The target is a MIP18 family-like domain-containing protein from Halobacteriales: MNESLDETDVEEAIQNVTHPEIDATLYDLEMINSVSVENDDVEIDVAIPMMGIPPAVKQILRDRLATALEGLVDDPTIEFVQMSDQQRQRFFEMEEENWSGGLEGETSSDSSAPF

The starting design is a 94-residue minibinder: SEEREDEIRLMAQIAARRIARGYPPRFLRYFLFSVTERGFRRFLELAREAVRELRPPESRIRQFIRDLRIMRRHKRGAQRRMLSQLIAMLERLL

The predicted pose of the binder on its target:
Amino acid sequence: MNESLDETDVEEAIQNVTHPEIDATLYDLEMINSVSVENDDVEIDVAIPMMGIPPAVKQILRDRLATALEGLVDDPTIEFVQMSDQQRQRFFEMEEENWSGGLEGETSSDSSAPF
Amino acid sequence: SEEREDEIRLMAQIAARRIARGYPPRFLRYFLFSVTERGFRRFLELAREAVRELRPPESRIRQFIRDLRIMRRHKRGAQRRMLSQLIAMLERLL
């Protein structure tokens, strides 16, 4: 009966969102620091290993999170925050084990792209 | 400032581990966007020490250098200079 959006609803909707370059979910990469819902306004803090990551990666992350929330949230706020040292270590360990070469499944040119 | 030093130390340890395991330097694509040239020189000092401690085979170092040269072809300005400095440091270890 409660039709109000809560953090659990958002978390379930985004739980399978993956990184564009790493075959892992954002949760597995420790990239979801927090989900906040207040009066149907949604804010997601996305932890990134450095604040200066490529802008295209930031945009794909925004797009994938927004797409996962279609029908639930019109315009989620995505804030990028810096990872702690422990989060960065985990992130780069996961990247090493699960590197997918970026968007290789969507564009063949990425399979030959430089690093 | 203290977190920046910890970040640089972690990157140096990652670099040494990636060299030893034969993985490409793709982690640098993030780091080069955020680090200053001064911070990168500190990274080089720490990475040199970390590589010396791990003692990877020369073939692993040469493989990493080849990958760095490929990466460098696609960079300009400070990022290109940083990659050249890293290549030079690694060549001195051979």

The site combines target loops around E21, M50 to P54 and W99 to E106 with a helical stretch from D85 to E96. Nothing here is measured; every structure and outcome is a prediction. Residues belong to the binder unless marked as the target's. Each variant is compared with the working design, the best so far.

The first variant makes I70T in helix 4. The start has no reliable placement on the target, so the partners of I70 are unknown. Predicted affinity stays about the same. The smaller, polar threonine leaves the placement unresolved, and the edit is dropped.

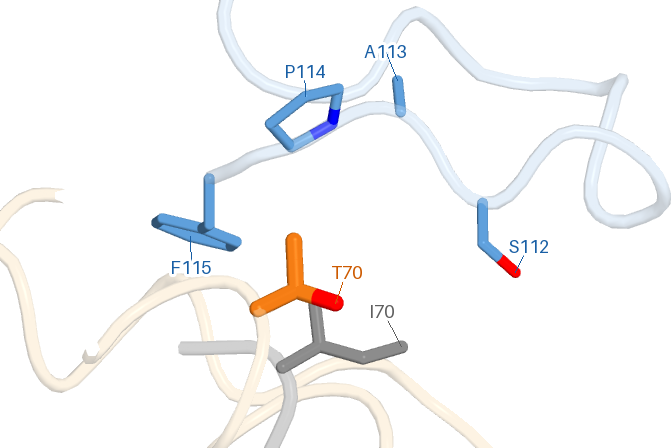
I70T near target S112 to F115, with the old side chain gray, the new one orange and target residues blue. These views use one predicted model apiece and draw its polar contacts as dashes; the text counts only contacts that most of the models share.

R29M and F31A remove a charge and an aromatic ring from helix 2, again with no known partners. The modeled complex suggests looser binding. This variant also docks uncertainly, so contacts cannot explain the loss, and neither edit is kept.

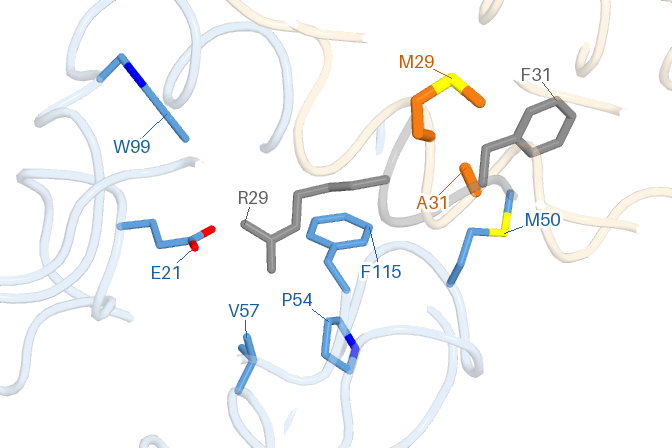
R29M and F31A with target E21, M50, P54 and W99.

M11N in helix 1 comes with R26Y, R29I and Y30L in helix 2, all at positions with undefined contacts. The prediction is impaired binding. With no dependable complex, the cause stays open, and the start remains the working design.

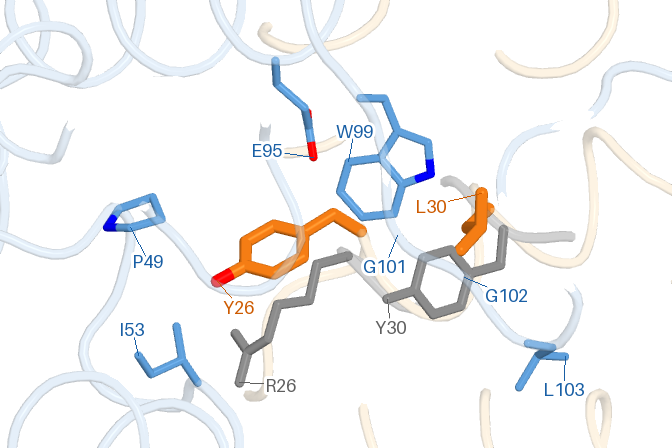
Y30L and R26Y near target P49, I53, E95 and W99, with the old binder laid onto the new pose.

L10Q replaces a helix 1 leucine, whose partners are likewise uncertain, with an amide. It renders the binder far more potent in the prediction. The complex is now well defined: Q10 hydrogen bonds to the backbone of target D85 and to target R88, against which it also rests. Leucine's side chain cannot make these bonds, which probably fix helix 1 in place. L10Q enters the working design.

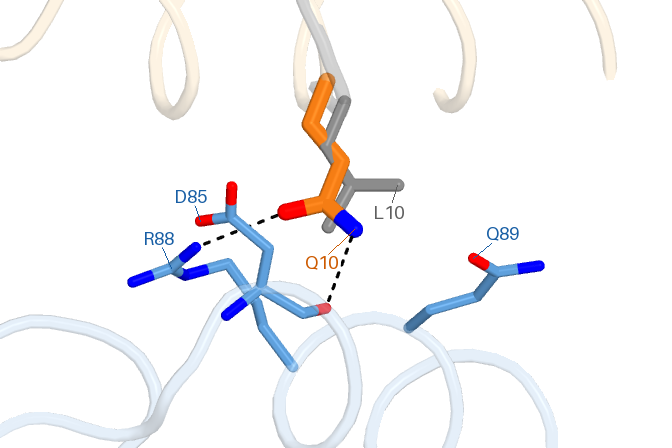
L10Q with target D85, R88 and Q89.

F33P changes a helix 2 residue that lies against target I53 and P54. The computed verdict is reduced binding. Proline only grazes target G52. R29 loses its salt bridge to target E95 and its packing on target E21, while Y30 trades a hydrogen bond to target H19 for contact with target F92. Lost loop coverage or a stiffer backbone may be costly in this setting, and F33 stays.

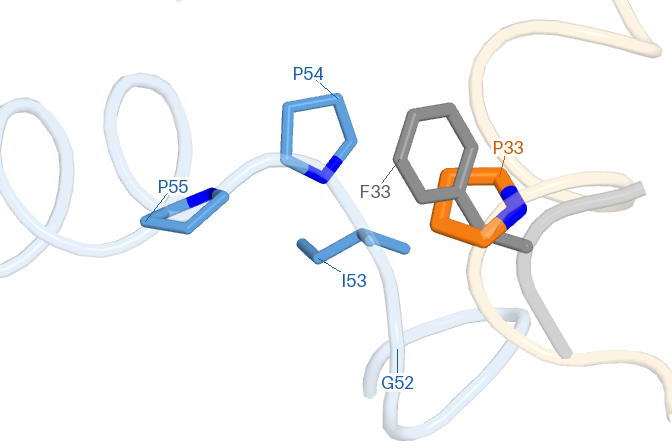
F33P beside target G52 to P55.

The next variant combines R18Q, R26M, R29I and F33E. In helix 1, R18 bonds to the backbone of target F92 and pairs with target E95 and E96. R26 and R29 lean on target W99 and F115, R29 also pairs with target E21 and E95, and F33 covers target I53 and P54. Predicted affinity falls sharply, and no credible docking remains. Removing three positive charges and adding a negative one plausibly suits this acidic surface poorly, though no single edit can be blamed. All are discarded.

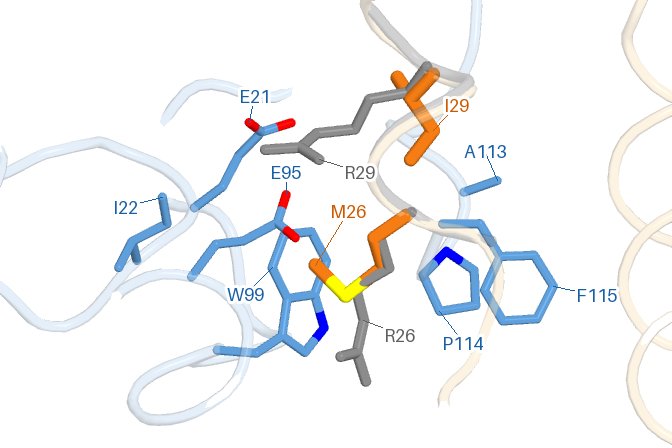
R29I and R26M near target E21, E95, W99 and F115, with the variant laid onto the earlier design's pose.

E7M and R26S alter a helix 1 glutamate that just brushes target M50, Q82 and R88, and the arginine lying on target W99 and F115. The modeled complex points to tighter binding. M7 settles against target M50 and R88, and S26 hydrogen bonds to target E95 while still touching target W99. Nearby, P25 reaches target F115, Y30 shifts from target P49 and M50 to F92, and R29 releases target E95. Better nonpolar packing and the new bond may both help. The pair is carried forward.

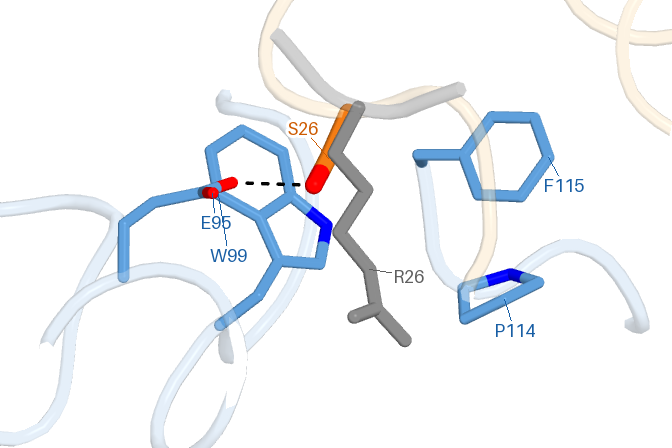
R26S with target E95, W99, P114 and F115.

R18L changes only the arginine that engages target E95, E96 and the F92 backbone. The model gives severely impaired binding. Leucine still touches target E96 but forms neither the salt bridges nor the hydrogen bond, and Q10 loses a bond to target Q89. R29 regains target E95, apparently without compensating. The polar network at position 18 looks like an anchor, and R18 stays.

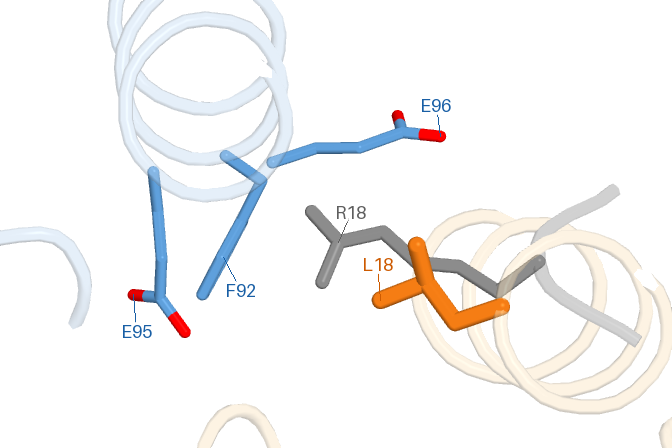
R18L with target F92, E95 and E96.

H74N replaces a helix 4 histidine that skims target S109 and D110. It leaves the binder about equally potent in the prediction. Asparagine finds no lasting partner, suggesting that those glancing contacts are worth little. H74 is retained.

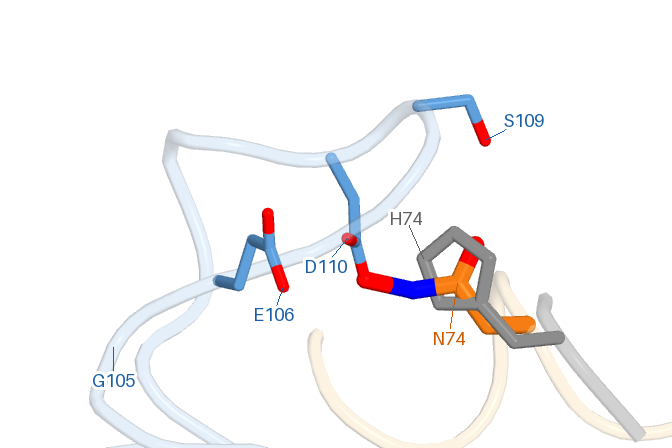
H74N near target G105, E106, S109 and D110.

P24L sits in the loop before helix 2, where proline rests on target F115. The predicted verdict is weaker binding. Leucine reaches target E96 and W99 instead, while P25 and D67 also lose target F115. Proline may hold the loop in a useful shape, and it stays.

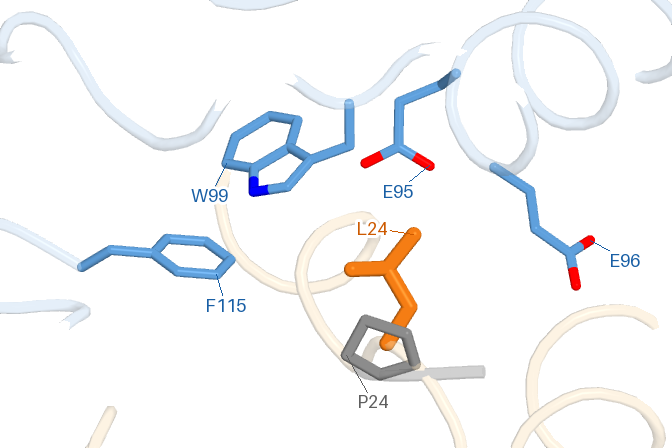
P24L with target E95, E96, W99 and F115.

F33V shrinks the side chain spanning target G52 to P55. Computed affinity is essentially maintained. Valine still covers target G52, I53 and P54, so an aromatic ring seems unnecessary here. The working design keeps F33.

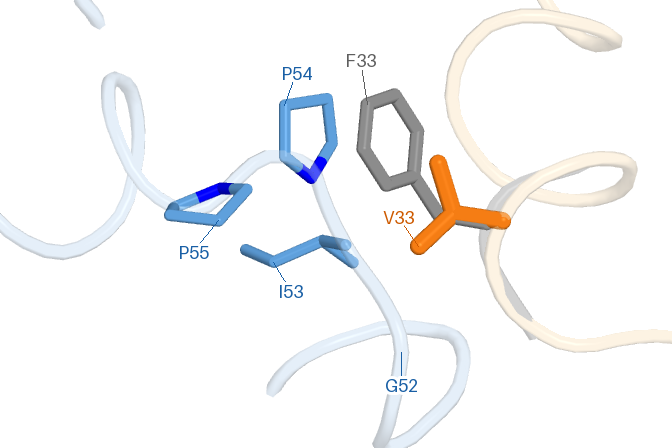
F33V beside target G52 to P55.

D6N, M11I, R18K and S34M come together. In helix 1, D6 lies near target D85, M11 contacts target F92, and R18 holds its polar network. In helix 2, S34 fits against target M50 and G52, with a backbone hydrogen bond to the latter. Modeling suggests much looser binding, and the placement becomes uncertain. Lysine may not reproduce arginine's bonding, or methionine may crowd the target loop, but the effects cannot be separated. None is kept.

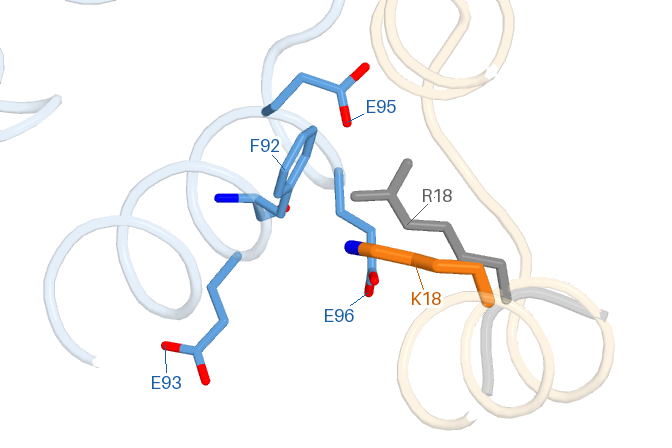
R18K near target F92, E93, E95 and E96, with the variant laid onto the earlier design's pose.

D6R reverses the charge of the aspartate beside target D85, itself negative. The model predicts improved binding. R6 forms a salt bridge with target D85, and E3 gains a hydrogen bond to target Q82. Turning repulsion into attraction is the likely reason, and D6R joins the working design.

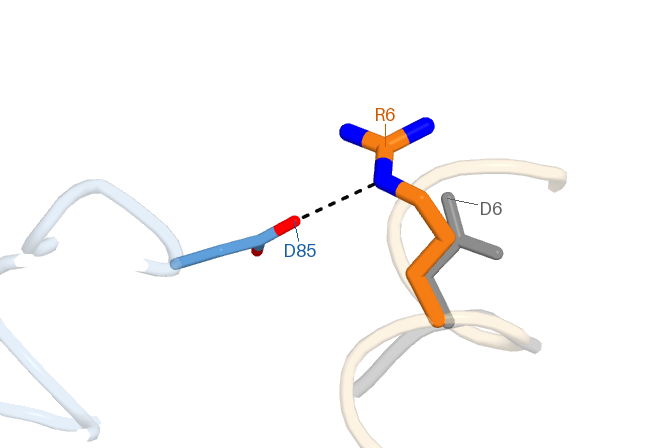
D6R with target D85.

Y23S trims a loop tyrosine that lies on target E96 and hydrogen bonds to target E97. The binder is expected to be neither more nor less potent. Serine touches and bonds to target E96, while F33 slips off target G52. One polar contact seems to replace another, and Y23 stays in the working design.

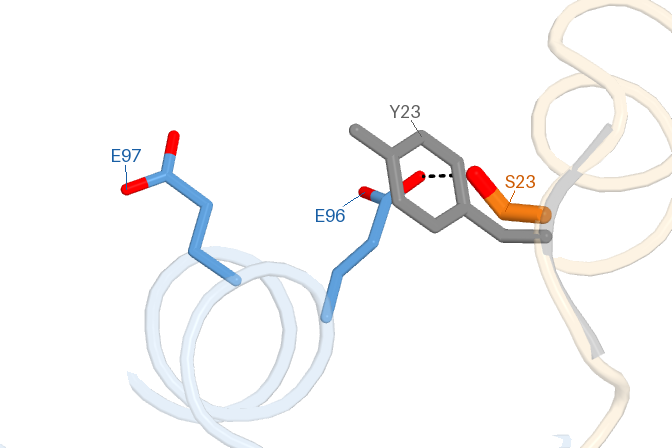
Y23S with target E96 and E97.

Another variant groups Y23S, S26T, F33P and T36D. Y23 contacts target E96 and E97, S26 meets target E95 and W99, F33 covers target G52 to P54, and loop residue T36 has no regular partner. The computed verdict is improved binding. S23 bonds to target E96, T26 preserves serine's contacts, P33 rests on target P54, and D36 remains free. S34 now bonds to the backbone of target G52 and I53, and Y30 gains target W99 while losing its bond to target H19.

Alone, Y23S is predicted to be neutral and F33P, in an earlier working design, harmful. Proline's effect may therefore depend on its neighbors, with this setting letting S34 fit the target loop better. No edit earns the credit alone, and all four are carried forward.

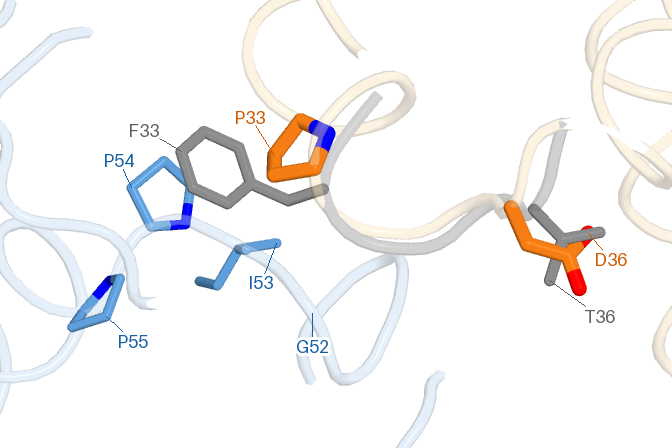
F33P and T36D with target G52 to P55.

S34D adds charge where serine touches target M50 and G52 and bonds to the backbone of target G52 and I53. Predicted affinity holds roughly level. Aspartate keeps the packing and the bond to target G52 but not that to target I53, and R73 loses its salt bridge with target E104. Either short polar side chain seems adequate, and S34 stays.

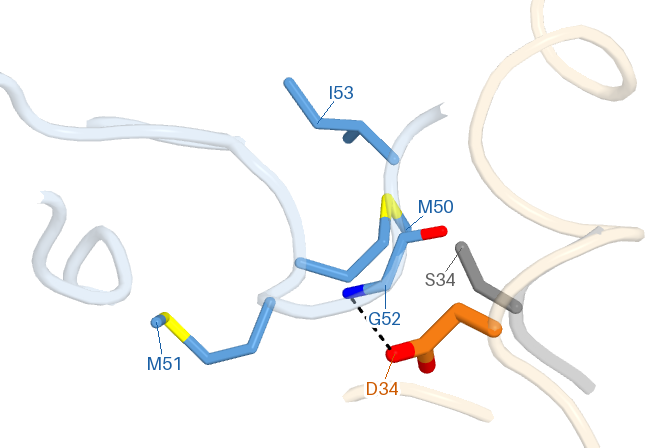
S34D with target M50 to I53.

R76E reverses a charge in the loop after helix 4, where arginine has no persistent target contact. The modeled complex suggests little change in binding. Glutamate is equally unengaged, which probably explains the indifference, and the edit is not adopted.

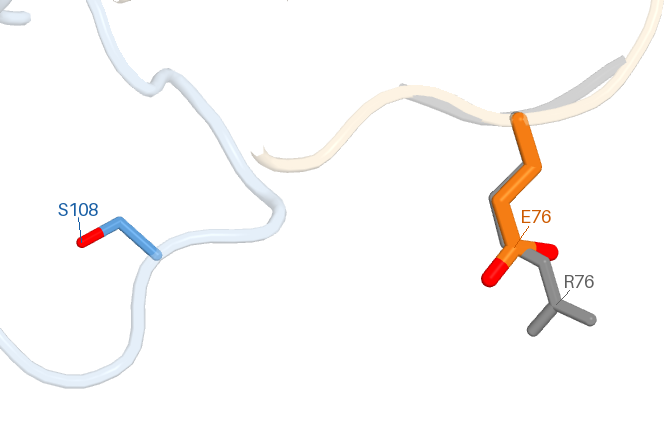
R76E with target S108.

The best design carries D6R, E7M, L10Q, Y23S, R26T, F33P and T36D, and is predicted to bind far better than the start: SEERERMIRQMAQIAARRIARGSPPTFLRYFLPSVDERGFRRFLELAREAVRELRPPESRIRQFIRDLRIMRRHKRGAQRRMLSQLIAMLERLL

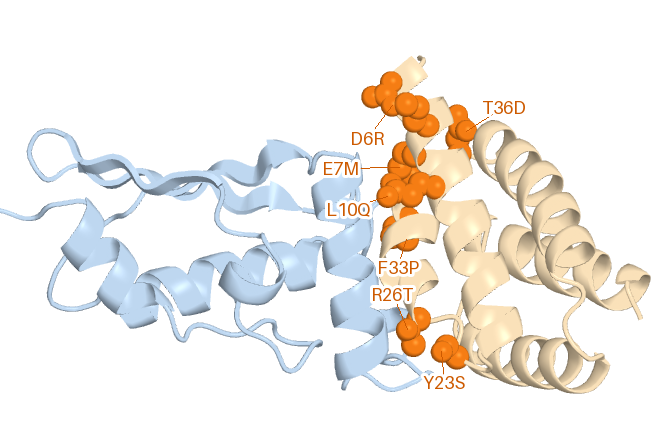
The final complex, with the target pale blue, the binder pale orange and side chains that differ from the start as orange spheres.

The predictions favor a binder whose first helix makes specific polar contacts with the target's helical stretch. Single edits give the clearest support to glutamine at position 10 for target D85 and R88, arginine at 18 for target E95, E96 and the F92 backbone, and arginine at 6 opposite target D85.

Nonpolar packing fills out the modeled interface: M7, M11, I14, F27 and F31 cover target M50 and F92, Y30 spans target I53, P54, F91, F92 and W99, and I70 and M71 meet target L103. R21, R29 and R73 pair with target E96, E21 and E104, respectively. These roles rest on modeled contacts and are less certain. Small hydrogen-bonding residues appear to suit positions 23, 26 and 34. Position 33 accepts phenylalanine or valine, while proline is favored only alongside other edits.

The predictions argue against making position 18 hydrophobic, replacing P24 with leucine, or stripping several arginines from the face that meets the target's acidic residues. The substitutions tried at 74 and 76 offer no predicted gain.